# Changes to a minibinder against an RNA polymerase sigma factor

The target is an RNA polymerase sigma factor from Lactobacillaceae.

Target sequence: MNEGSLITQAQAGDGEALGQLLQARQDKLYRTAFLYVHNQTDALDVIQETALQAMLSIKKLRQPEFFDTWLIRILINSAYRLLRHQKNTELADMHQGTTAARPELHWDLLQDLNKLPPKLRDVLILYYFNDLSLQEVAQVLHIPTGTVKSRIARGLQRMREEGDVIHEYRFSQNH

Starting binder: MEEEKREAFRRLRESGGGSLQALMRFLISPLGEPASPEERREAERKVRRLMEAFERAEDEEEFLREVRRVLRE

In silico complex, binder last:
Amino acid sequence: MNEGSLITQAQAGDGEALGQLLQARQDKLYRTAFLYVHNQTDALDVIQETALQAMLSIKKLRQPEFFDTWLIRILINSAYRLLRHQKNTELADMHQGTTAARPELHWDLLQDLNKLPPKLRDVLILYYFNDLSLQEVAQVLHIPTGTVKSRIARGLQRMREEGDVIHEYRFSQNH
Amino acid sequence: MEEEKREAFRRLRESGGGSLQALMRFLISPLGEPASPEERREAERKVRRLMEAFERAEDEEEFLREVRRVLRE
Repeated sequence: MNEGSLITQAQAGDGEALGQLLQARQDKLYRTAFLYVHNQTDALDVIQETALQAMLSIKKLRQPEFFDTWLIRILINSAYRLLRHQKNTELADMHQGTTAARPELHWDLLQDLNKLPPKLRDVLILYYFNDLSLQEVAQVLHIPTGTVKSRIARGLQRMREEGDVIHEYRFSQNH
Repeated sequence: MEEEKREAFRRLRESGGGSLQALMRFLISPLGEPASPEERREAERKVRRLMEAFERAEDEEEFLREVRRVLRE
């Protein structure tokens, strides 16, 4: 209902409030994690680590209106931590669970996103799949808004055959 | 930074009270409610273990270690 009130309650240590906030974002968290790690098992690990870090650091969130950008930043950090550990242990891409994923994404689009440099991929994922404004993307990534705009343009240019698809995807998620 | 995290953990435990079940349930079943009664009972046993671990742990590292152990099952 009033998410500002739930966020304030979570900051005061109310685990029920934090749990409700996380549950309301379940699909967004899963889709975002899956875009980075490409399988359900690892996406669940990322979501679980995100929830743990959120529990431990919610009191450091200064203003409730930043909750979503703050949470997504934790998720991205958790995803990259998992990817770094997998690269070090050489277990990356061993999972066959991708067929059990929730394929709300065009598979060719996902493959094309993975070919992008991380800097371009991050802005496209945040802007098109997380319903963030340009300013919110800039906040999550700690870069100027102008840089966000240019990286989106460059990312779309490299994905030209799939650019219209990614744009339509964002509009369908907002309904 | 290490001491700041320990103090944050103590404050969370002291202020959290008995309202942590929803958070622990999300940790155990982040993709939604288990479908079968058997899976629900197992999930609730795991939630209880996490609640007990949160109450008994001395710091964040000890709690997270037990959480990861439970989640691996």

All structures and binding effects described here are computed by a model, not measured.

1. How would binding shift if the binder took on Pro30Tyr and Leu31Glu? It is predicted to weaken sharply. In the parent sequence, loop residue Leu31 rests against the target's Tyr30 and Leu44, while binder Pro30 grazes the surface nearby. The mutant cannot be placed reliably. A charged glutamate probably suits this hydrophobic patch poorly, though losing the rigid proline may also unsettle the loop.

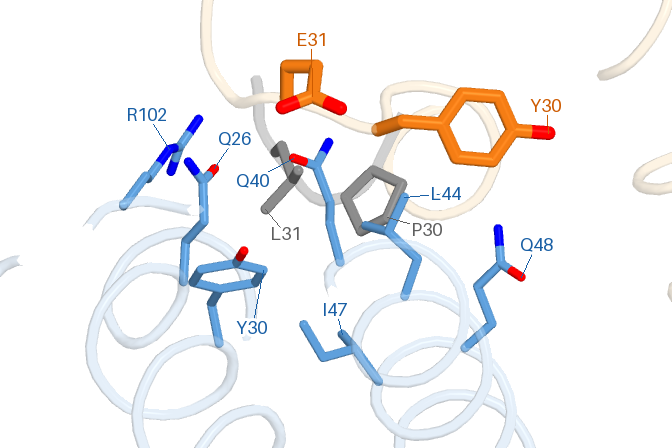
Leu31Glu and Pro30Tyr laid onto the parent pose, with old side chains gray, new ones orange and target residues, including Tyr30, Leu44 and Ile47, blue. Throughout, dashed lines are the polar contacts of just the one model drawn; some don't hold up in repeat predictions, and the text doesn't count them.

2. In which direction do Leu12Ile and Leu31Arg shift affinity? Downward, by prediction. Binder Leu12 normally touches target Met55, but the mutant has no dependable bound position to compare. Either charge at binder position 31 now accompanies a loss, suggesting that the target's Tyr30 and Leu44 prefer a nonpolar partner, although neither change is tested alone.

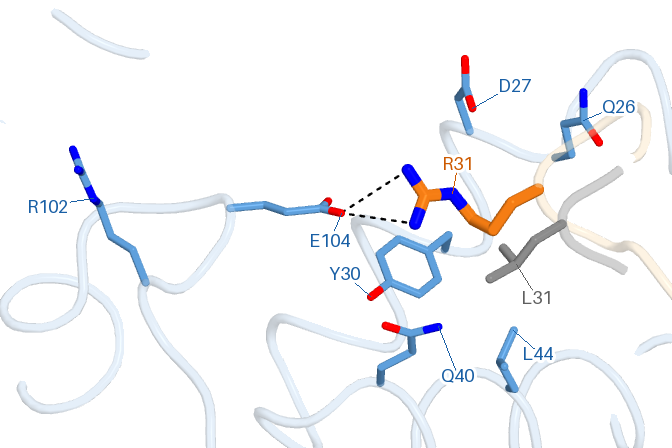
Leu31Arg with target Gln26, Tyr30 and Leu44.

3. Do Leu20Tyr and Leu27Ala improve affinity for the target? Yes, predicted affinity improves, and this mutant becomes the parent sequence. Where binder Leu20 only brushes target Gly15, Tyr20 lies against Gly13, Gly15 and Met55. Glycines leave backbone exposed, which a flat ring can cover. The smaller Ala27 keeps its backbone hydrogen bond to target Gln48 and its contact with Leu52, but no longer reaches Ala51. Binder Met24 and Phe54 gain contact with target Met55, while the loop loses its hydrogen bonds to target Gln26. Together the changes may let the second helix settle more snugly.

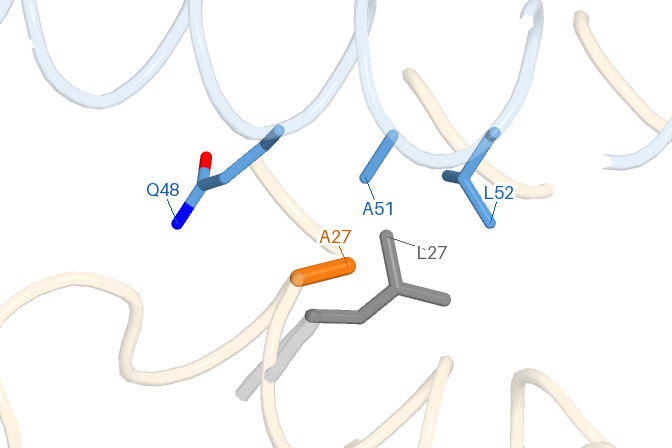
Leu27Ala with target Gln48, Ala51 and Leu52.

4. How do Leu23Glu and Glu60Leu alter the interaction? The modelled interaction is greatly diminished. In the parent sequence, Leu23 sits against target Leu18 and Met55, and Glu60 against target Leu56. The mutant moves to another site, with Glu23 at the target's Trp107 and Leu109, and Leu60 at its Leu156 and Met159. The cost of burying a charge at position 23 plausibly disfavors the original site.

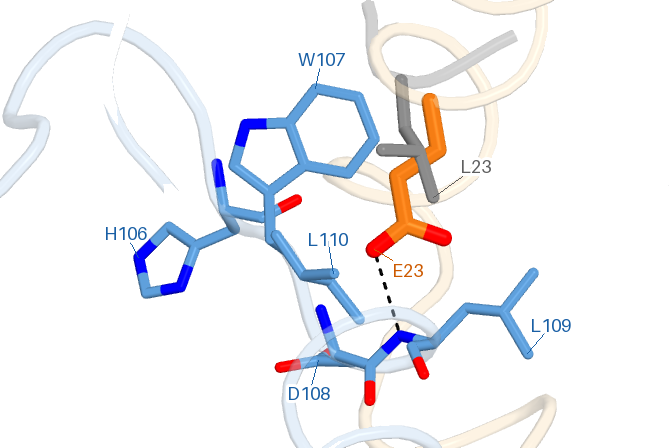
Leu23Glu with target Trp107, Asp108 and Leu109, the parent binder laid onto the mutant's pose.

5. Do Ser19Asn and Leu23Ile make the binder less effective? Yes, it is expected to bind less well. Binder Ser19 hydrogen-bonds to the backbone of target Gly13, Gly15 and Glu16, whereas Asn19 merely skims that stretch, and neighboring Tyr20 loses both glycines. Ile23 keeps target Leu18 and Met55 and adds Gly15 and Ala51, so the lost serine seems the likelier cause.

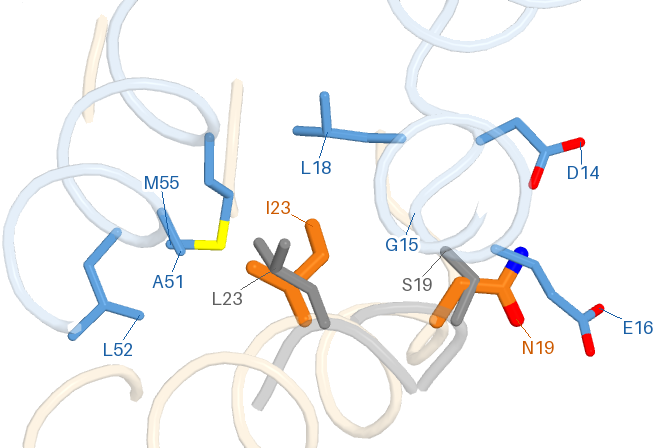
Leu23Ile and Ser19Asn with target Gly15, Glu16, Leu18 and Met55.

6. What would happen to binding with Ser19Arg and Leu64Phe? It would be expected to weaken greatly. No reliable complex emerges. Arginine may be too long for the spot where Ser19 tucks against the target's backbone, and phenylalanine may fit poorly where Leu64, on the binder's fourth helix, meets target Leu56.

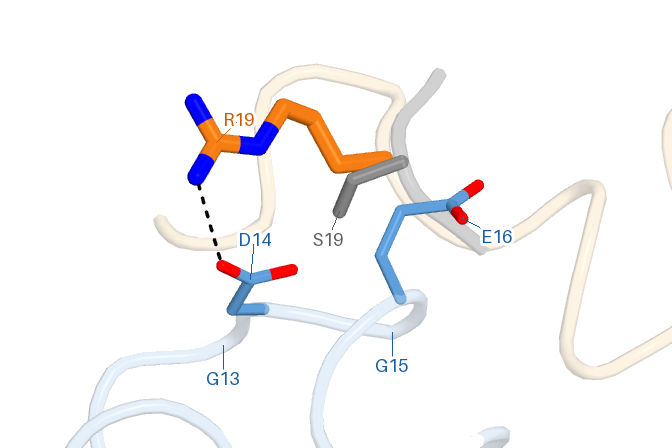
Ser19Arg with target Gly13, Asp14, Gly15 and Glu16.

7. Which way do Ser19Ala and Leu31Glu move affinity? Computed affinity drops steeply, and the binder's placement becomes uncertain. Alanine is small but lacks the hydroxyl that Ser19 offers the target's backbone. Glutamate again replaces the leucine facing target Tyr30 and Leu44. Either change could account for the loss.

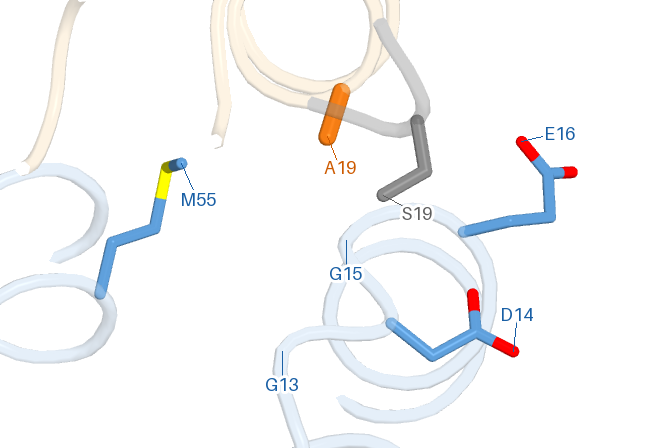
Ser19Ala with target Gly13, Asp14, Gly15 and Glu16.

8. Can you tell whether Leu23Val and Ile28Val improve affinity? They do, by a large predicted margin, and both enter the parent sequence. Val23 retains target Leu18 and Met55 and adds Gly15 and Ala51, while binder Phe26 gains target Leu29. Val28 loses the backbone hydrogen bond that Ile28 makes to target Gln48. Shorter side chains may allow a closer fit, but Ile23 reaches the same residues in mutant 5, so contacts alone do not explain the size of the gain.

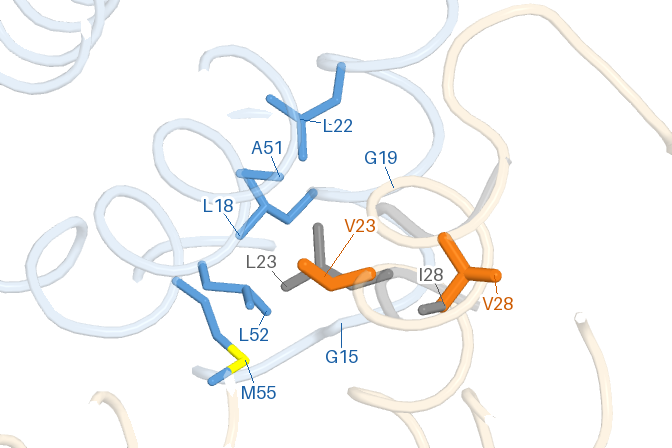
Leu23Val and Ile28Val with target Gly15, Leu18, Ala51 and Met55.

9. What do Ala27His and Leu31Asn do to the interaction? They greatly diminish it in the model, which finds no trustworthy arrangement. Binder Ala27 lies close against target Gln48 and Leu52, where a histidine ring may be crowded. Asparagine at binder position 31, though uncharged, is probably too polar to replace leucine beside target Tyr30 and Leu44.

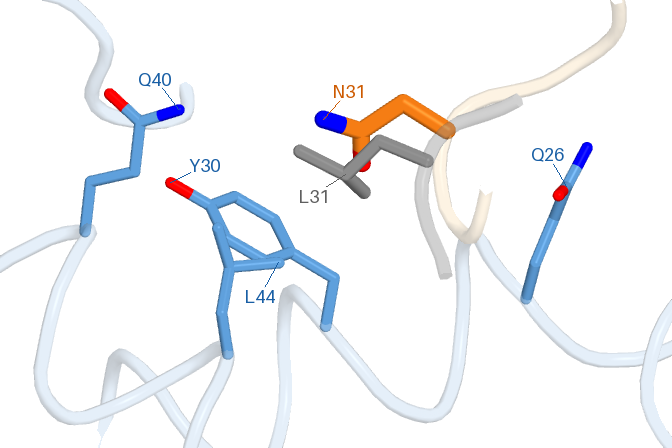
Leu31Asn with target Gln26, Tyr30, Gln40 and Leu44.

10. Do Ala27Leu and Phe54Gln render the binder less effective? Yes, predicted binding is weaker. Leu27 regains target Ala51, but Gln54, on the third helix, gives up the phenylalanine's contact with target Met55. The binder's first helix also loses contacts with target Leu56 and a hydrogen bond to Lys59. Both added bulk at position 27 and poorer cover for the methionine may contribute.

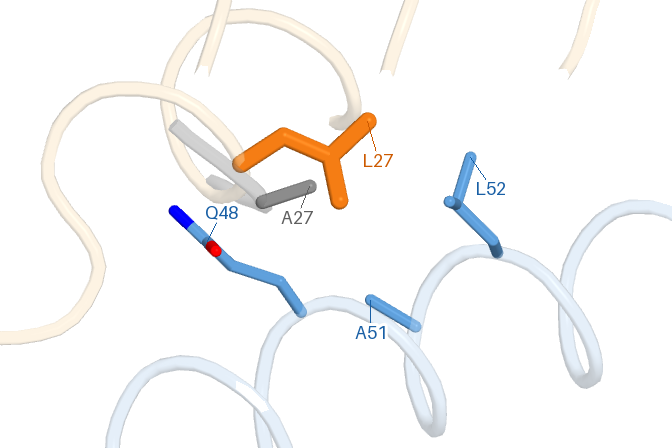
Ala27Leu with target Gln48, Ala51 and Leu52.

11. How would binding respond to Met24Leu and Val67Ala? It is predicted to strengthen, and this mutant becomes the parent sequence. Leu24 keeps target Met55 but lets go of Leu52, which Ala67 still touches as the valine does. Binder Leu12 gains target Lys59, and backbone hydrogen bonds return between Ser19 and target Glu16 and between Leu31 and target Gln26. A few other contacts lapse, so the benefit may lie in the overall seating.

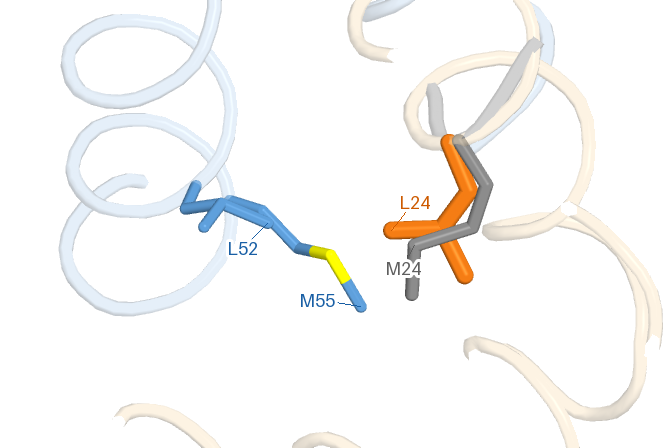
Met24Leu with target Leu52 and Met55.

12. In which direction does affinity move with Tyr20Ala and Phe26Leu? Downward, according to the model. Binder Phe26 nestles among target Leu22, Gln23, Leu29, Ile47 and Ala51, whereas Leu26 contacts only target Gly19. Ala20 keeps target Met55 but uncovers Gly13 and Gly15. Both rings appear to supply surface that the smaller side chains cannot.

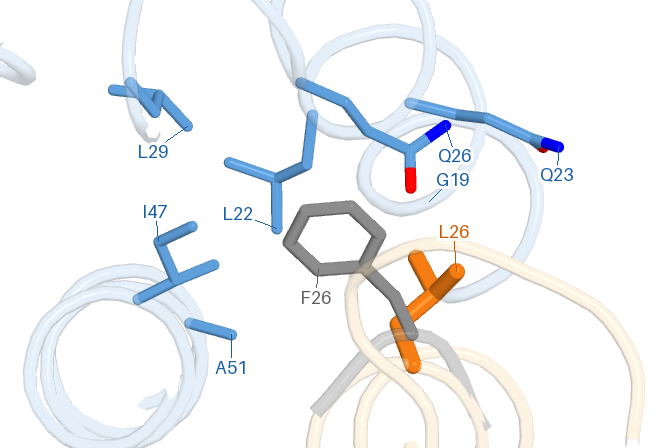
Phe26Leu with target Gly19, Leu22, Leu29, Ile47 and Ala51.

13. Is affinity improved by Ser15Tyr and Val23Arg? No, predicted affinity falls sharply, and the bound position is unresolved. Binder Ser15 normally hydrogen-bonds to target Lys59, a link tyrosine may not reproduce. Arginine is probably too large and too charged for the valine's niche among target Gly15, Leu18, Ala51 and Met55.

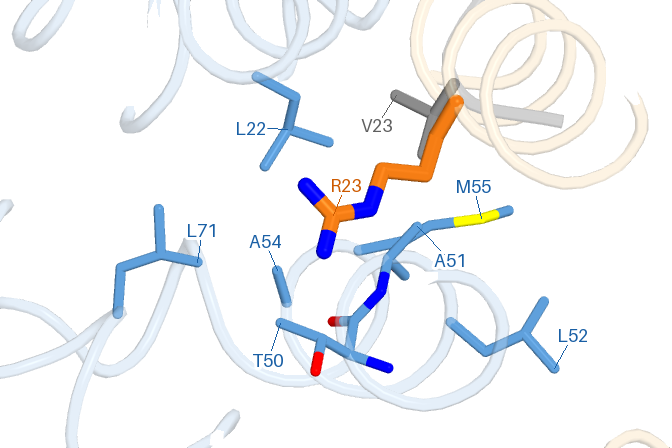
Val23Arg laid onto the parent pose, with target Leu22, Ala51 and Met55.

14. How is the interaction altered by Leu12Ser and Val23Glu? It is predicted to diminish. Ser12 trades the leucine's contacts with target Leu56 and Lys59 for a backbone hydrogen bond to Lys59. Glu23 stays beside target Leu18 and Met55 but loses Gly15 and Ala51. A carboxylate among nonpolar neighbors is likely costly, as is the loss of hydrophobic cover.

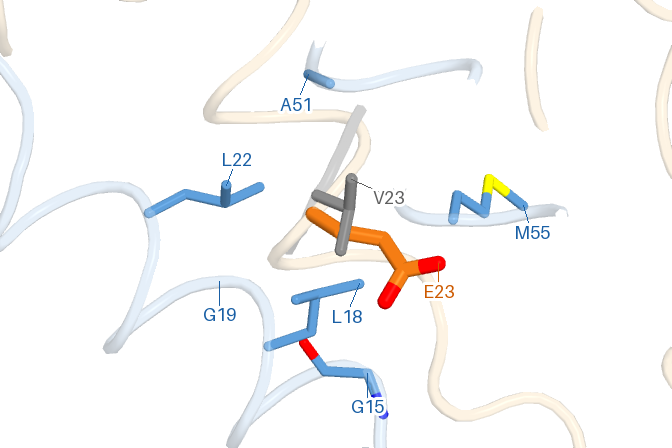
Val23Glu with target Gly15, Leu18, Ala51 and Met55.

15. Do Phe26Val and Glu60Leu leave the binder less effective? Yes, much less, by prediction. Val26 touches target Leu22 and Gln26 but falls short of Gln23, Leu29, Ile47 and Ala51. Leu60 meets target Leu56 just as the glutamate does. The underfilled pocket is the more evident cause, although both mutants carrying Glu60Leu fare very poorly.

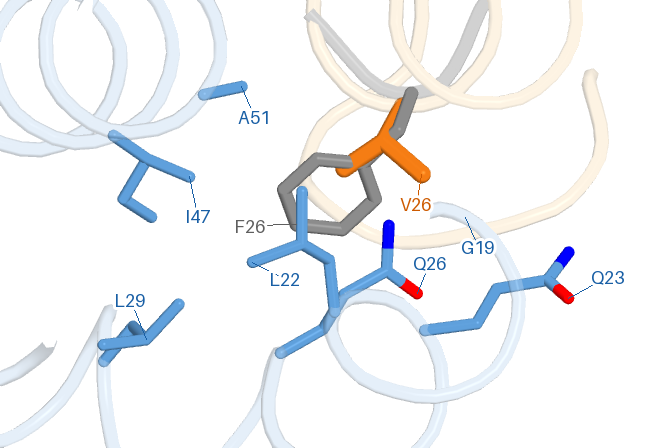
Phe26Val with target Leu22, Gln26, Leu29, Ile47 and Ala51.

The best design overall is mutant 11, which carries Leu20Tyr, Leu23Val, Met24Leu, Leu27Ala, Ile28Val and Val67Ala. Its interface is modelled with confidence, and it is predicted to bind far better than the starting binder.

Final sequence: MEEEKREAFRRLRESGGGSYQAVLRFAVSPLGEPASPEERREAERKVRRLMEAFERAEDEEEFLREARRVLRE

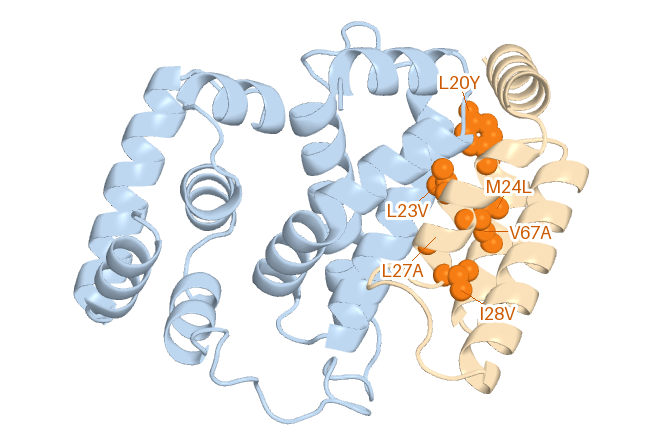
The final complex, with the target pale blue, the binder pale orange and side chains that differ from the start as orange spheres.

The predictions favor a binder whose second helix fits closely against a largely hydrophobic target surface. That means a small hydrogen-bonding serine at position 19, tyrosine at 20 over the target's glycines, compact valine at 23, and phenylalanine at 26 reaching target Leu22, Leu29 and Ile47. Alanine at 27 and valine at 28 keep the helix slim, and Leu31 in the following loop covers target Tyr30 and Leu44. Around this core, binder Leu12, Leu24, Phe54, Phe63, Leu64 and Ala67 offer nonpolar surface to the target's Leu52, Met55 and Leu56, while binder Arg68 forms a salt bridge with target Glu49.

Because the changes come in pairs, each single preference is an inference. With that caution, the predictions favor avoiding charge at binder position 23, polar or charged residues at 31, replacement of Ser19, bulk at 27 and smaller side chains at 26.